# Nanobody variants at a strand and helix of bacterial HPr

The site on this target, a bacterial HPr family phosphocarrier protein, posed a mixed chemical problem. A β-strand offered backbone groups for hydrogen bonding, while the helix beside it presented nonpolar side chains among glutamates and lysines. A binder had to cover the greasy surface without stripping water from charges it could not pair.

Target sequence: MEFRASFVINNKLGLHARPAAKLAKLACAYKAQVFLVRAGQMADAKSVLDILTLACPPGTNLEVVAKGPDAEEAIEAILKLVKEKFGEE

Starting nanobody (VHH) sequence: EVQLVESGGGLVQPGGSLRLSCAASGFTFSSYTMSWVRQAPGKGLEWIGRITSDYVILYNPSLKSLVTISRDNSKNTLYLQMNSLRAEDTATYYCARSKDDTLRFTINADIWGQGTTVTVSS

Folding the sequences together gives this model.
Amino acid sequence: MEFRASFVINNKLGLHARPAAKLAKLACAYKAQVFLVRAGQMADAKSVLDILTLACPPGTNLEVVAKGPDAEEAIEAILKLVKEKFGEE
Amino acid sequence: EVQLVESGGGLVQPGGSLRLSCAASGFTFSSYTMSWVRQAPGKGLEWIGRITSDYVILYNPSLKSLVTISRDNSKNTLYLQMNSLRAEDTATYYCARSKDDTLRFTINADIWGQGTTVTVSS
Repeated sequence: MEFRASFVINNKLGLHARPAAKLAKLACAYKAQVFLVRAGQMADAKSVLDILTLACPPGTNLEVVAKGPDAEEAIEAILKLVKEKFGEE
Repeated sequence: EVQLVESGGGLVQPGGSLRLSCAASGFTFSSYTMSWVRQAPGKGLEWIGRITSDYVILYNPSLKSLVTISRDNSKNTLYLQMNSLRAEDTATYYCARSKDDTLRFTINADIWGQGTTVTVSS
């Protein structure tokens, strides 16, 4: 069973190295596979380098997809981090 | 008076598409998380998804229908785009206002519309 959600990058500098590192660290805490999707391009959310290949400035629409025993919890945690703007402005 | 009024339902052939609208009034629409829910004849309620005031969208992981939720806060309107419709999508579709902003894959609504009926049939 796949859990999916979408959101908009709303921190001022976009999904650059620091928020990408926070996202990957959070995703690594879960057993589920977690992916980010931008316009059909898929990135492993547990890989900082993969996340950065999406090149997500502020205003980018992203989908997060998770599959695994704790997939729902993983998505909820990621959405909270996004809503908090990765601790940035 | 708080109101939600759905529209856009009707008869559509299998494989077709339909866009449902929900007009909101009597509250600050832009501040609330909104949901779509449906009920097939003789069945219970099935949550479709929710969209927050800042455009976070969560979809029911068990739903096989091809749907996209959107909102236009300037028009106080919630939308449901449905594509590749099948007979299983025949239902009454309800717009709902969520009680809170929790980011959960469930429904917790305090205000409901009256529904709009979609029939998918040859």

All structures and binding outcomes here were computed predictions, and none was measured. Residues are numbered sequentially along each chain, not by an antibody scheme.

In the starting model, the binder's CDR2 ran along target strand residues R4 and S6 and reached L79 on the helix. Binder framework residue P61 rested on target M1 and F3, and CDR3 met target F3, E72, I75 and L79. Each variant was made from the incumbent, the best design up to that point, and compared with it.

## 1. I57T

Binder I57, in CDR2, shared a backbone hydrogen bond with target S6. I57T rendered the binder far less potent in predicted binding and was dropped. No reliable bound arrangement emerged. Threonine retains isoleucine's β-branching but is smaller and more polar, suggesting that a strand-friendly shape alone was insufficient.

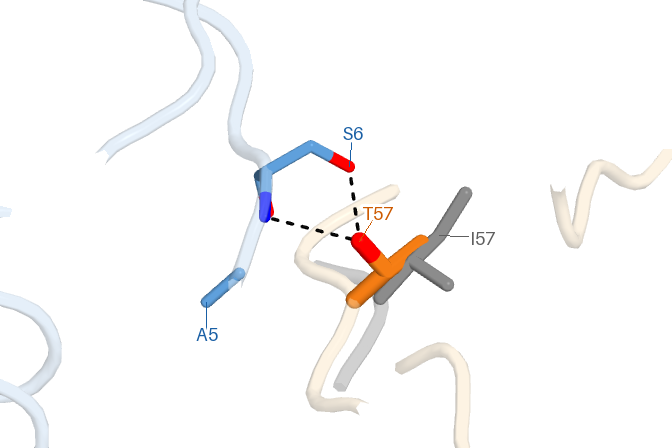
I57T near target A5 and S6, with the old side chain gray, the new one orange and target residues blue. The close-ups each come from a single predicted structure, whose polar contacts are dashed; only those that persist from model to model count as bonds in the text.

## 2. I57Y

This edit placed an aromatic ring at the same position opposite target S6. Following I57Y, the complex showed essentially unchanged predicted binding, so isoleucine stayed.

The S6 bond persisted. Binder Y59 lost its backbone bond and packing with target R4, while binder L103 reached target K80 and binder F105 gained a backbone hydrogen bond to target E72. These shifts may have offset one another.

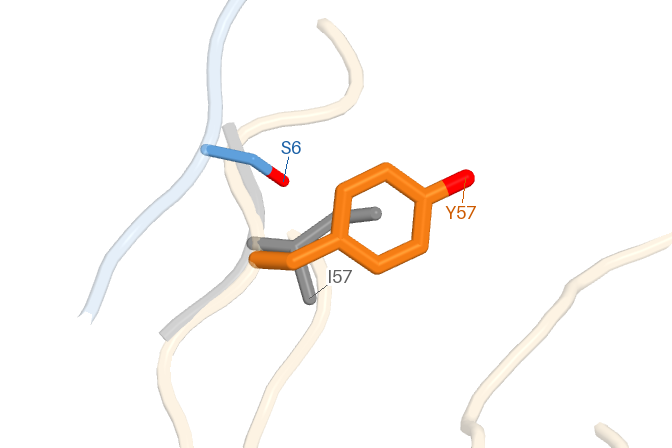
I57Y beside target S6.

## 3. L103W

Binder L103, in CDR3, lay against target L79. The model said L103W greatly weakened the interface, and leucine was retained. The variant could not be placed with confidence, perhaps because the rigid indole was too large for leucine's spot on the helix.

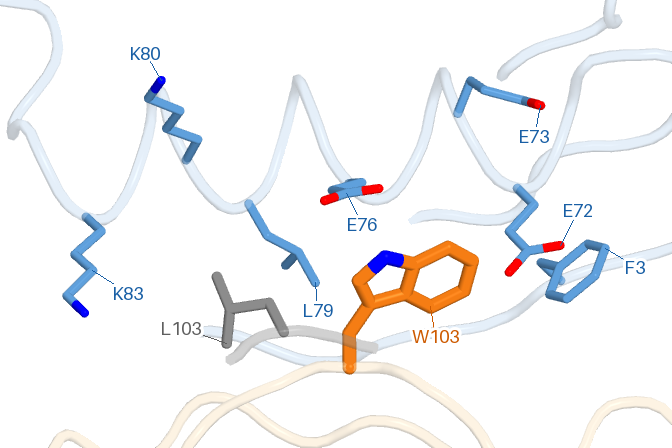
L103W with target F3, E72, E73, E76, L79, K80 and K83.

## 4. D54T

Binder D54, in CDR2, only grazed target K83. Carrying D54T, the binder formed a far weaker predicted interaction than the incumbent, which stood. No dependable complex resulted. So faint a contact hardly explained the loss, although the carboxylate may have attracted the lysine without close packing.

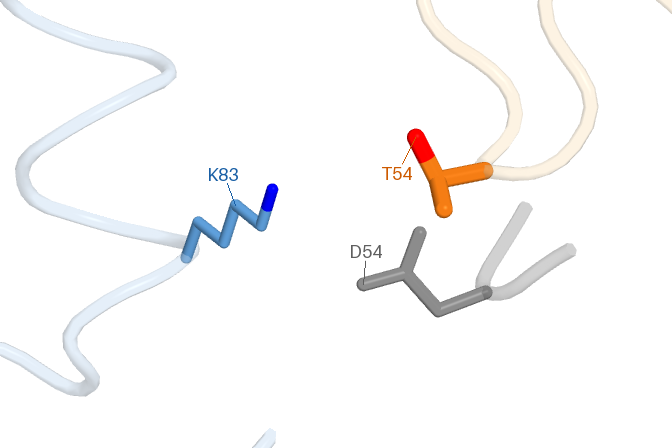
D54T near target K83.

## 5. Y59W

Binder Y59, in CDR2, leaned on target R4 and bonded to it backbone to backbone. With Y59W in place, the incumbent was predicted to be outperformed by a wide margin, and this variant replaced it.

W59 preserved the R4 interactions and extended over target A5 and S6. The larger ring probably helped by covering more of the strand, and may have sheltered the backbone pairing from water.

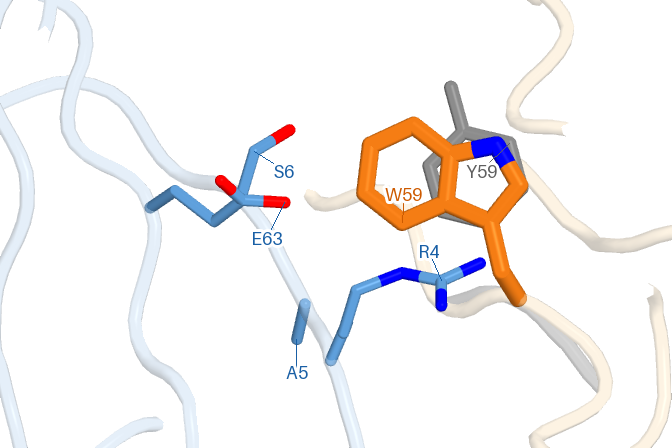
Y59W with target R4, A5, S6 and E63.

## 6. F105E

In the new incumbent, binder F105 of CDR3 nestled against target F3, R4, E72 and I75, where strand met helix. Here F105E sharply lowered computed binding and was discarded. The model found no convincing placement. Glutamate likely sacrificed nonpolar packing while bringing a negative charge close to target E72.

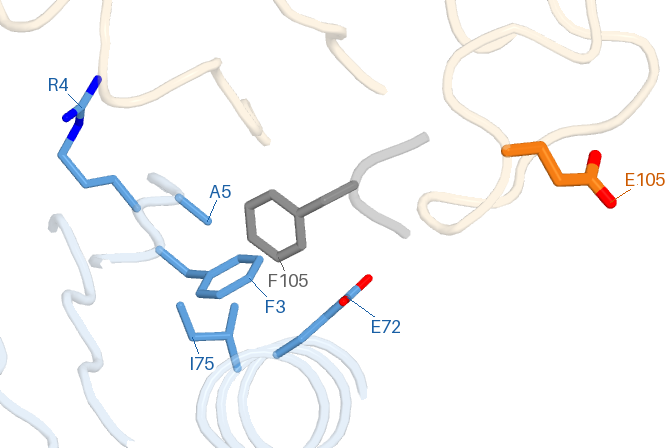
F105E laid onto the earlier design's pose, with target F3, R4, A5, E72 and I75.

## 7. L103K

Binder L103 still made its leucine-to-leucine contact with target L79. L103K rendered the modelled binder far less potent and was not kept. Its bound geometry was uncertain. A charged amine would plausibly be costly to bury against L79 and could be repelled by target K80.

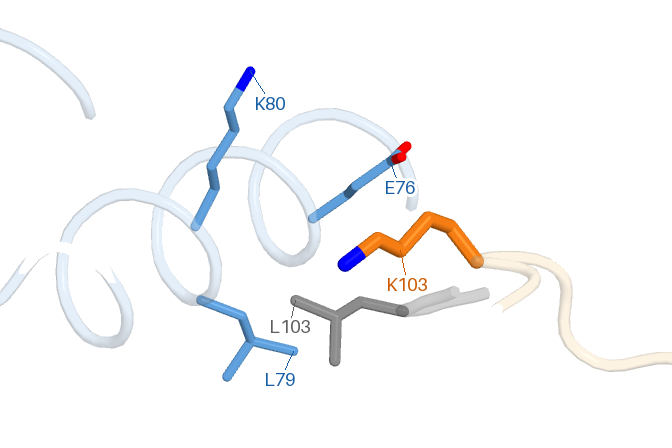
L103K superimposed on the earlier design's pose, with target E76, L79 and K80.

## 8. V56I

Binder V56 touched target L79 from CDR2. Following V56I, the complex showed improved predicted binding, and the edit joined Y59W in the incumbent.

I56 held on to L79 and also reached target K83. The extra carbon probably filled space beside the lysine's hydrocarbon stem, which offers nonpolar surface despite the charged tip.

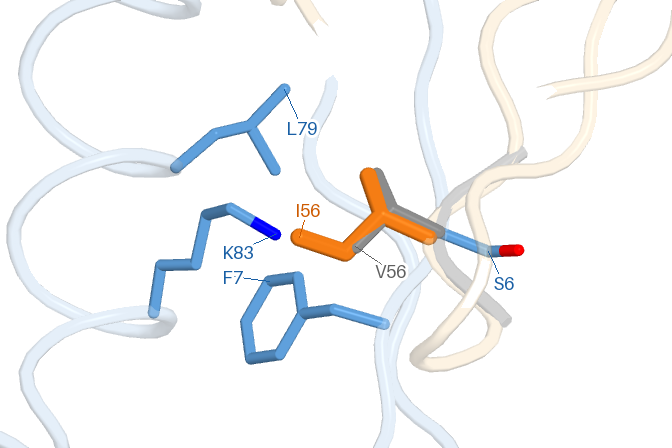
V56I with target S6, F7, L79 and K83.

## 9. D101W

Binder D101, in CDR3, formed a salt bridge with target K83 in this incumbent. According to the model, D101W severely weakened the interface, so aspartate remained. No trustworthy binding mode appeared. Loss of the charge pair, the bulk of the indole, or both could have been responsible.

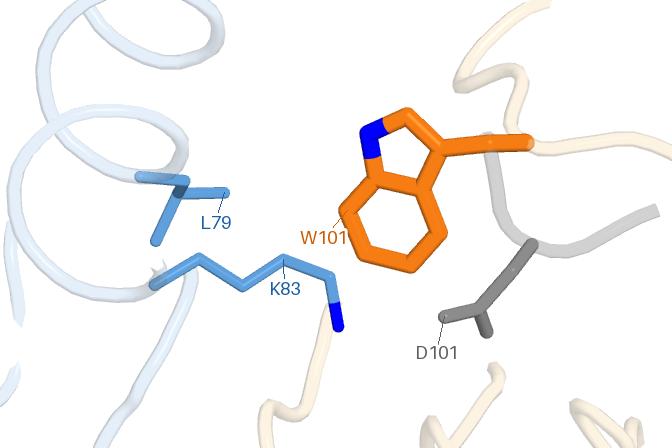
D101W overlaid on the earlier design's pose, with target L79 and K83.

## 10. I57N

This edit put a polar amide on binder residue 57, whose backbone paired with target S6. Carrying I57N, the binder formed a weaker computed interaction than the incumbent, and the edit was set aside.

The S6 bond survived and binder F105 gained a backbone hydrogen bond to target E72, but binder W59 lost its backbone bond to target R4. Asparagine favors extended strands less than isoleucine does and may have loosened the pairing.

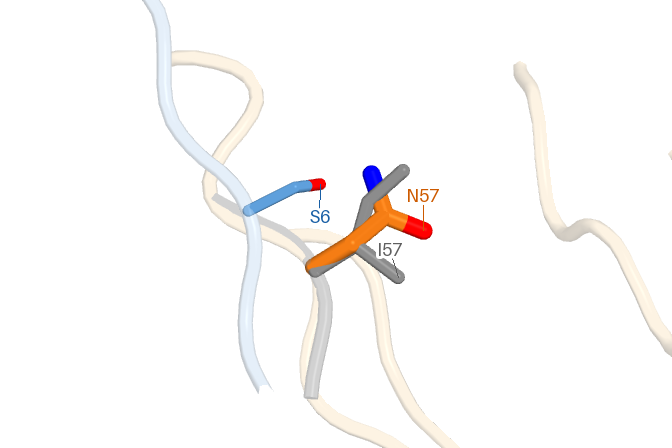
I57N beside target S6.

## 11. W59F

Binder W59 spanned target R4, A5 and S6. Were W59F adopted, the prediction went, the incumbent would be the better binder, so tryptophan stayed.

F59 kept the backbone bond but covered only R4, and binder I56 slipped away from target K83. Phenylalanine thus had the same short footprint as tyrosine, supporting the inference that the indole's reach mattered beyond aromaticity alone.

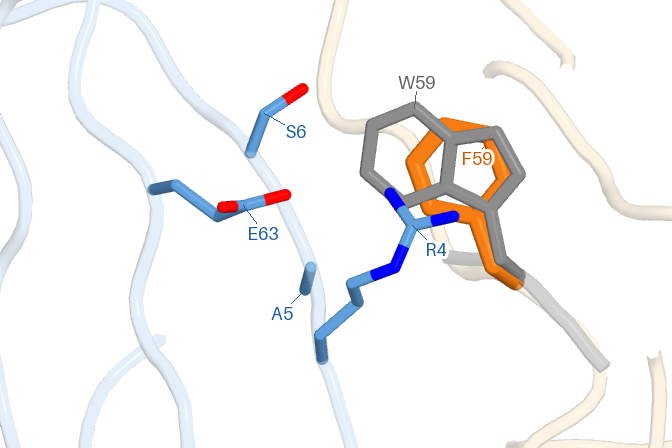
W59F with target R4, A5, S6 and E63.

## 12. I57L

Binder I57, the backbone partner of target S6, was exchanged for its isomer. Here I57L lowered predicted binding and was not carried forward.

As with asparagine, the S6 bond held, binder F105 bonded to target E72, and the backbone bond from binder W59 to target R4 disappeared. Since leucine is about as nonpolar as isoleucine, side-chain shape apparently mattered too.

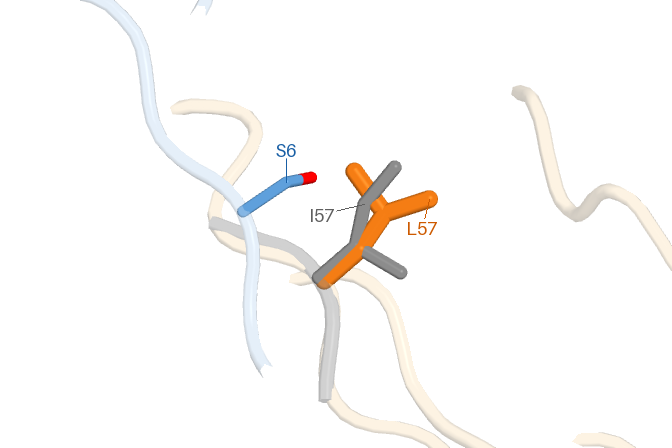
I57L beside target S6.

## 13. I57S

Serine trimmed binder I57, across from target S6, to a small polar side chain. I57S rendered the binder far less potent in the predictions, leaving the incumbent unchanged.

The S6 bond remained, but target R4 lost both its backbone bond with binder W59 and its contact with binder F105. Together with threonine, this suggested that bulk at position 57 helped support the surrounding interface.

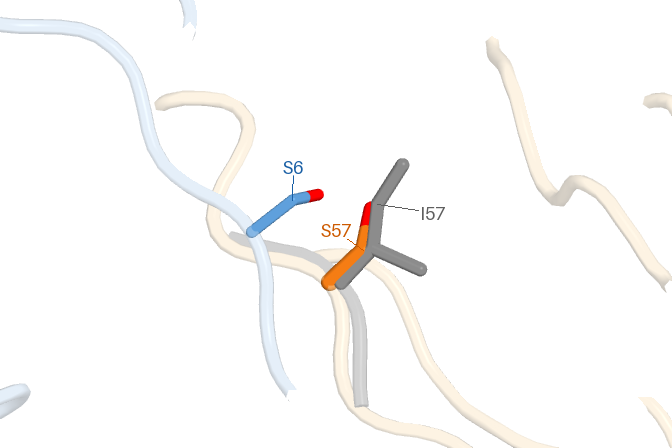
I57S beside target S6.

## 14. F105L

The ring of binder F105, seated among target F3, R4, E72 and I75, gave way to an aliphatic side chain. Following F105L, the complex showed heavily impaired computed binding, and phenylalanine was kept. The model could not settle on a bound structure. Nonpolar character alone seemed inadequate, and the ring's breadth and flatness were probably needed to bridge strand and helix.

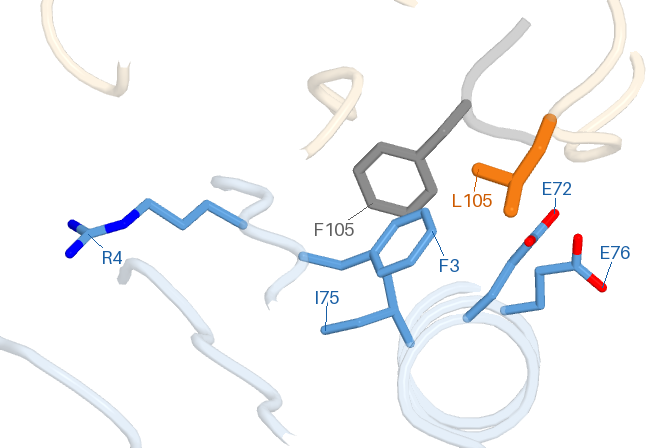
F105L with target F3, R4, E72, I75 and E76.

## 15. L103H

This edit introduced an imidazole where binder L103 met target L79. The model said L103H weakened the interface drastically, and it was rejected. The variant's position on the target was unresolved. Taken with tryptophan and lysine, histidine pointed to a preference for a moderately sized, nonpolar side chain here.

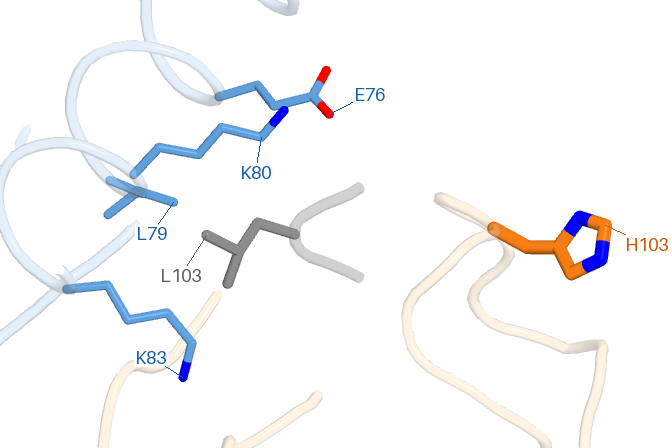
L103H placed on the earlier design's pose, with target E76, L79, K80 and K83.

## 16. I57D

Binder I57 had hydrogen-bonded to target S6 only through its backbone. Carrying I57D, the binder formed a much weaker predicted interaction than the incumbent, which was retained.

D57 kept that bond and added another to S6. Binder W59 reached target E63 and binder F105 bonded to target E72, but W59 lost its backbone bond to target R4. Aspartate's poor strand propensity and the cost of desolvating its charge may have outweighed the added contacts. The missing R4 bond could not be the whole explanation, since I57Y had also lost it, in the starting design, without an evident penalty.

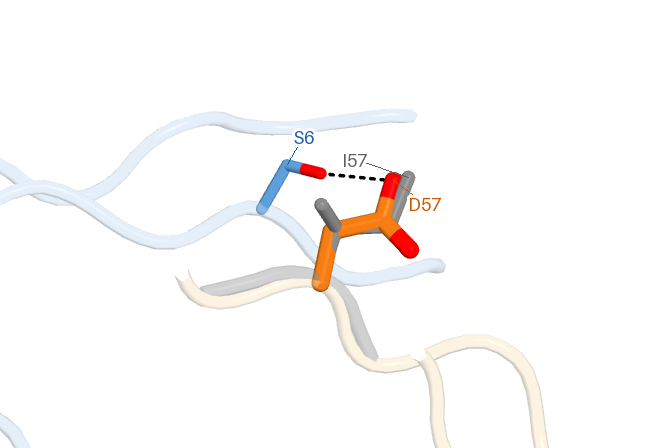
I57D beside target S6.

## 17. T33S

Binder T33, in CDR1, had no persistent contact with the target. With T33S in place, the incumbent was predicted to be outperformed, and the edit was adopted.

S33 likewise made no lasting contact, while binder F105 gained a backbone hydrogen bond to target E72. Removing a methyl group might have let the loops settle differently. That bond had also appeared in lower-ranked variants, however, so the contacts did not fully explain the gain.

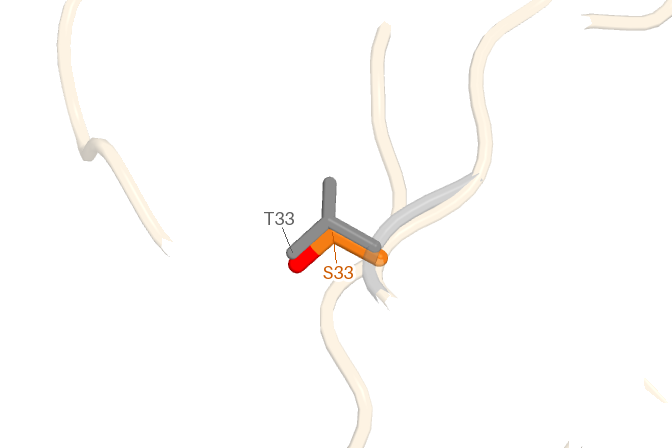
T33S, with no target residue close enough to be drawn.

## The resulting design

The best design overall carried T33S, V56I and Y59W. Its predicted binding was far better than that of the start, and its interface was modelled with confidence.

Final sequence: EVQLVESGGGLVQPGGSLRLSCAASGFTFSSYSMSWVRQAPGKGLEWIGRITSDYIILWNPSLKSLVTISRDNSKNTLYLQMNSLRAEDTATYYCARSKDDTLRFTINADIWGQGTTVTVSS

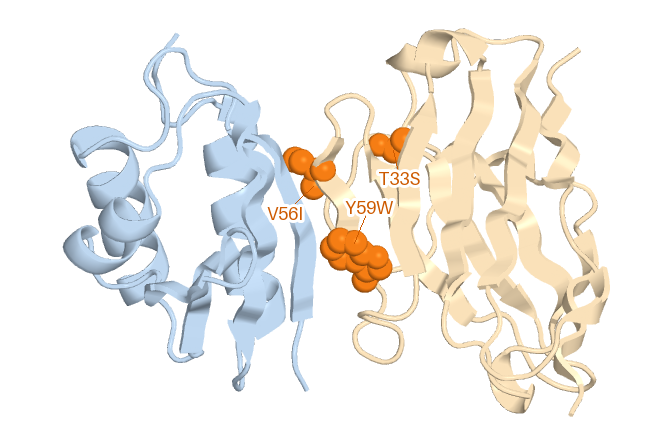
The whole final complex, with the target pale blue, the binder pale orange and side chains that differ from the start as orange spheres.

## What the predictions favored for this target

Along the target strand, the predictions favored backbone pairing of binder positions 57 and 59 with S6 and R4. Tryptophan at 59 covered more strand than tyrosine or phenylalanine. Isoleucine suited 57, and tyrosine matched it in the starting design. Leucine and asparagine fared worse there, and serine, threonine and aspartate far worse.

Against the helix, they favored aliphatic side chains around target L79: binder I56, L103 and the unedited L58. In the final model, I56 also touched target K83, and L103 both K80 and K83. Between strand and helix they favored phenylalanine at binder 105, while binder P61, also never varied, covered target M1 and F3.

Near target K83, they favored keeping both binder aspartates. D101 formed a salt bridge with it in an intermediate design, and D54 did so in the final one. Away from direct contact, serine was preferred to threonine at binder 33, for unclear reasons.

The predictions argued against replacing those aspartates, putting a ring or a positive charge at 103, trading away the ring at 105, or placing a small polar residue at 57, even one that added a hydrogen bond.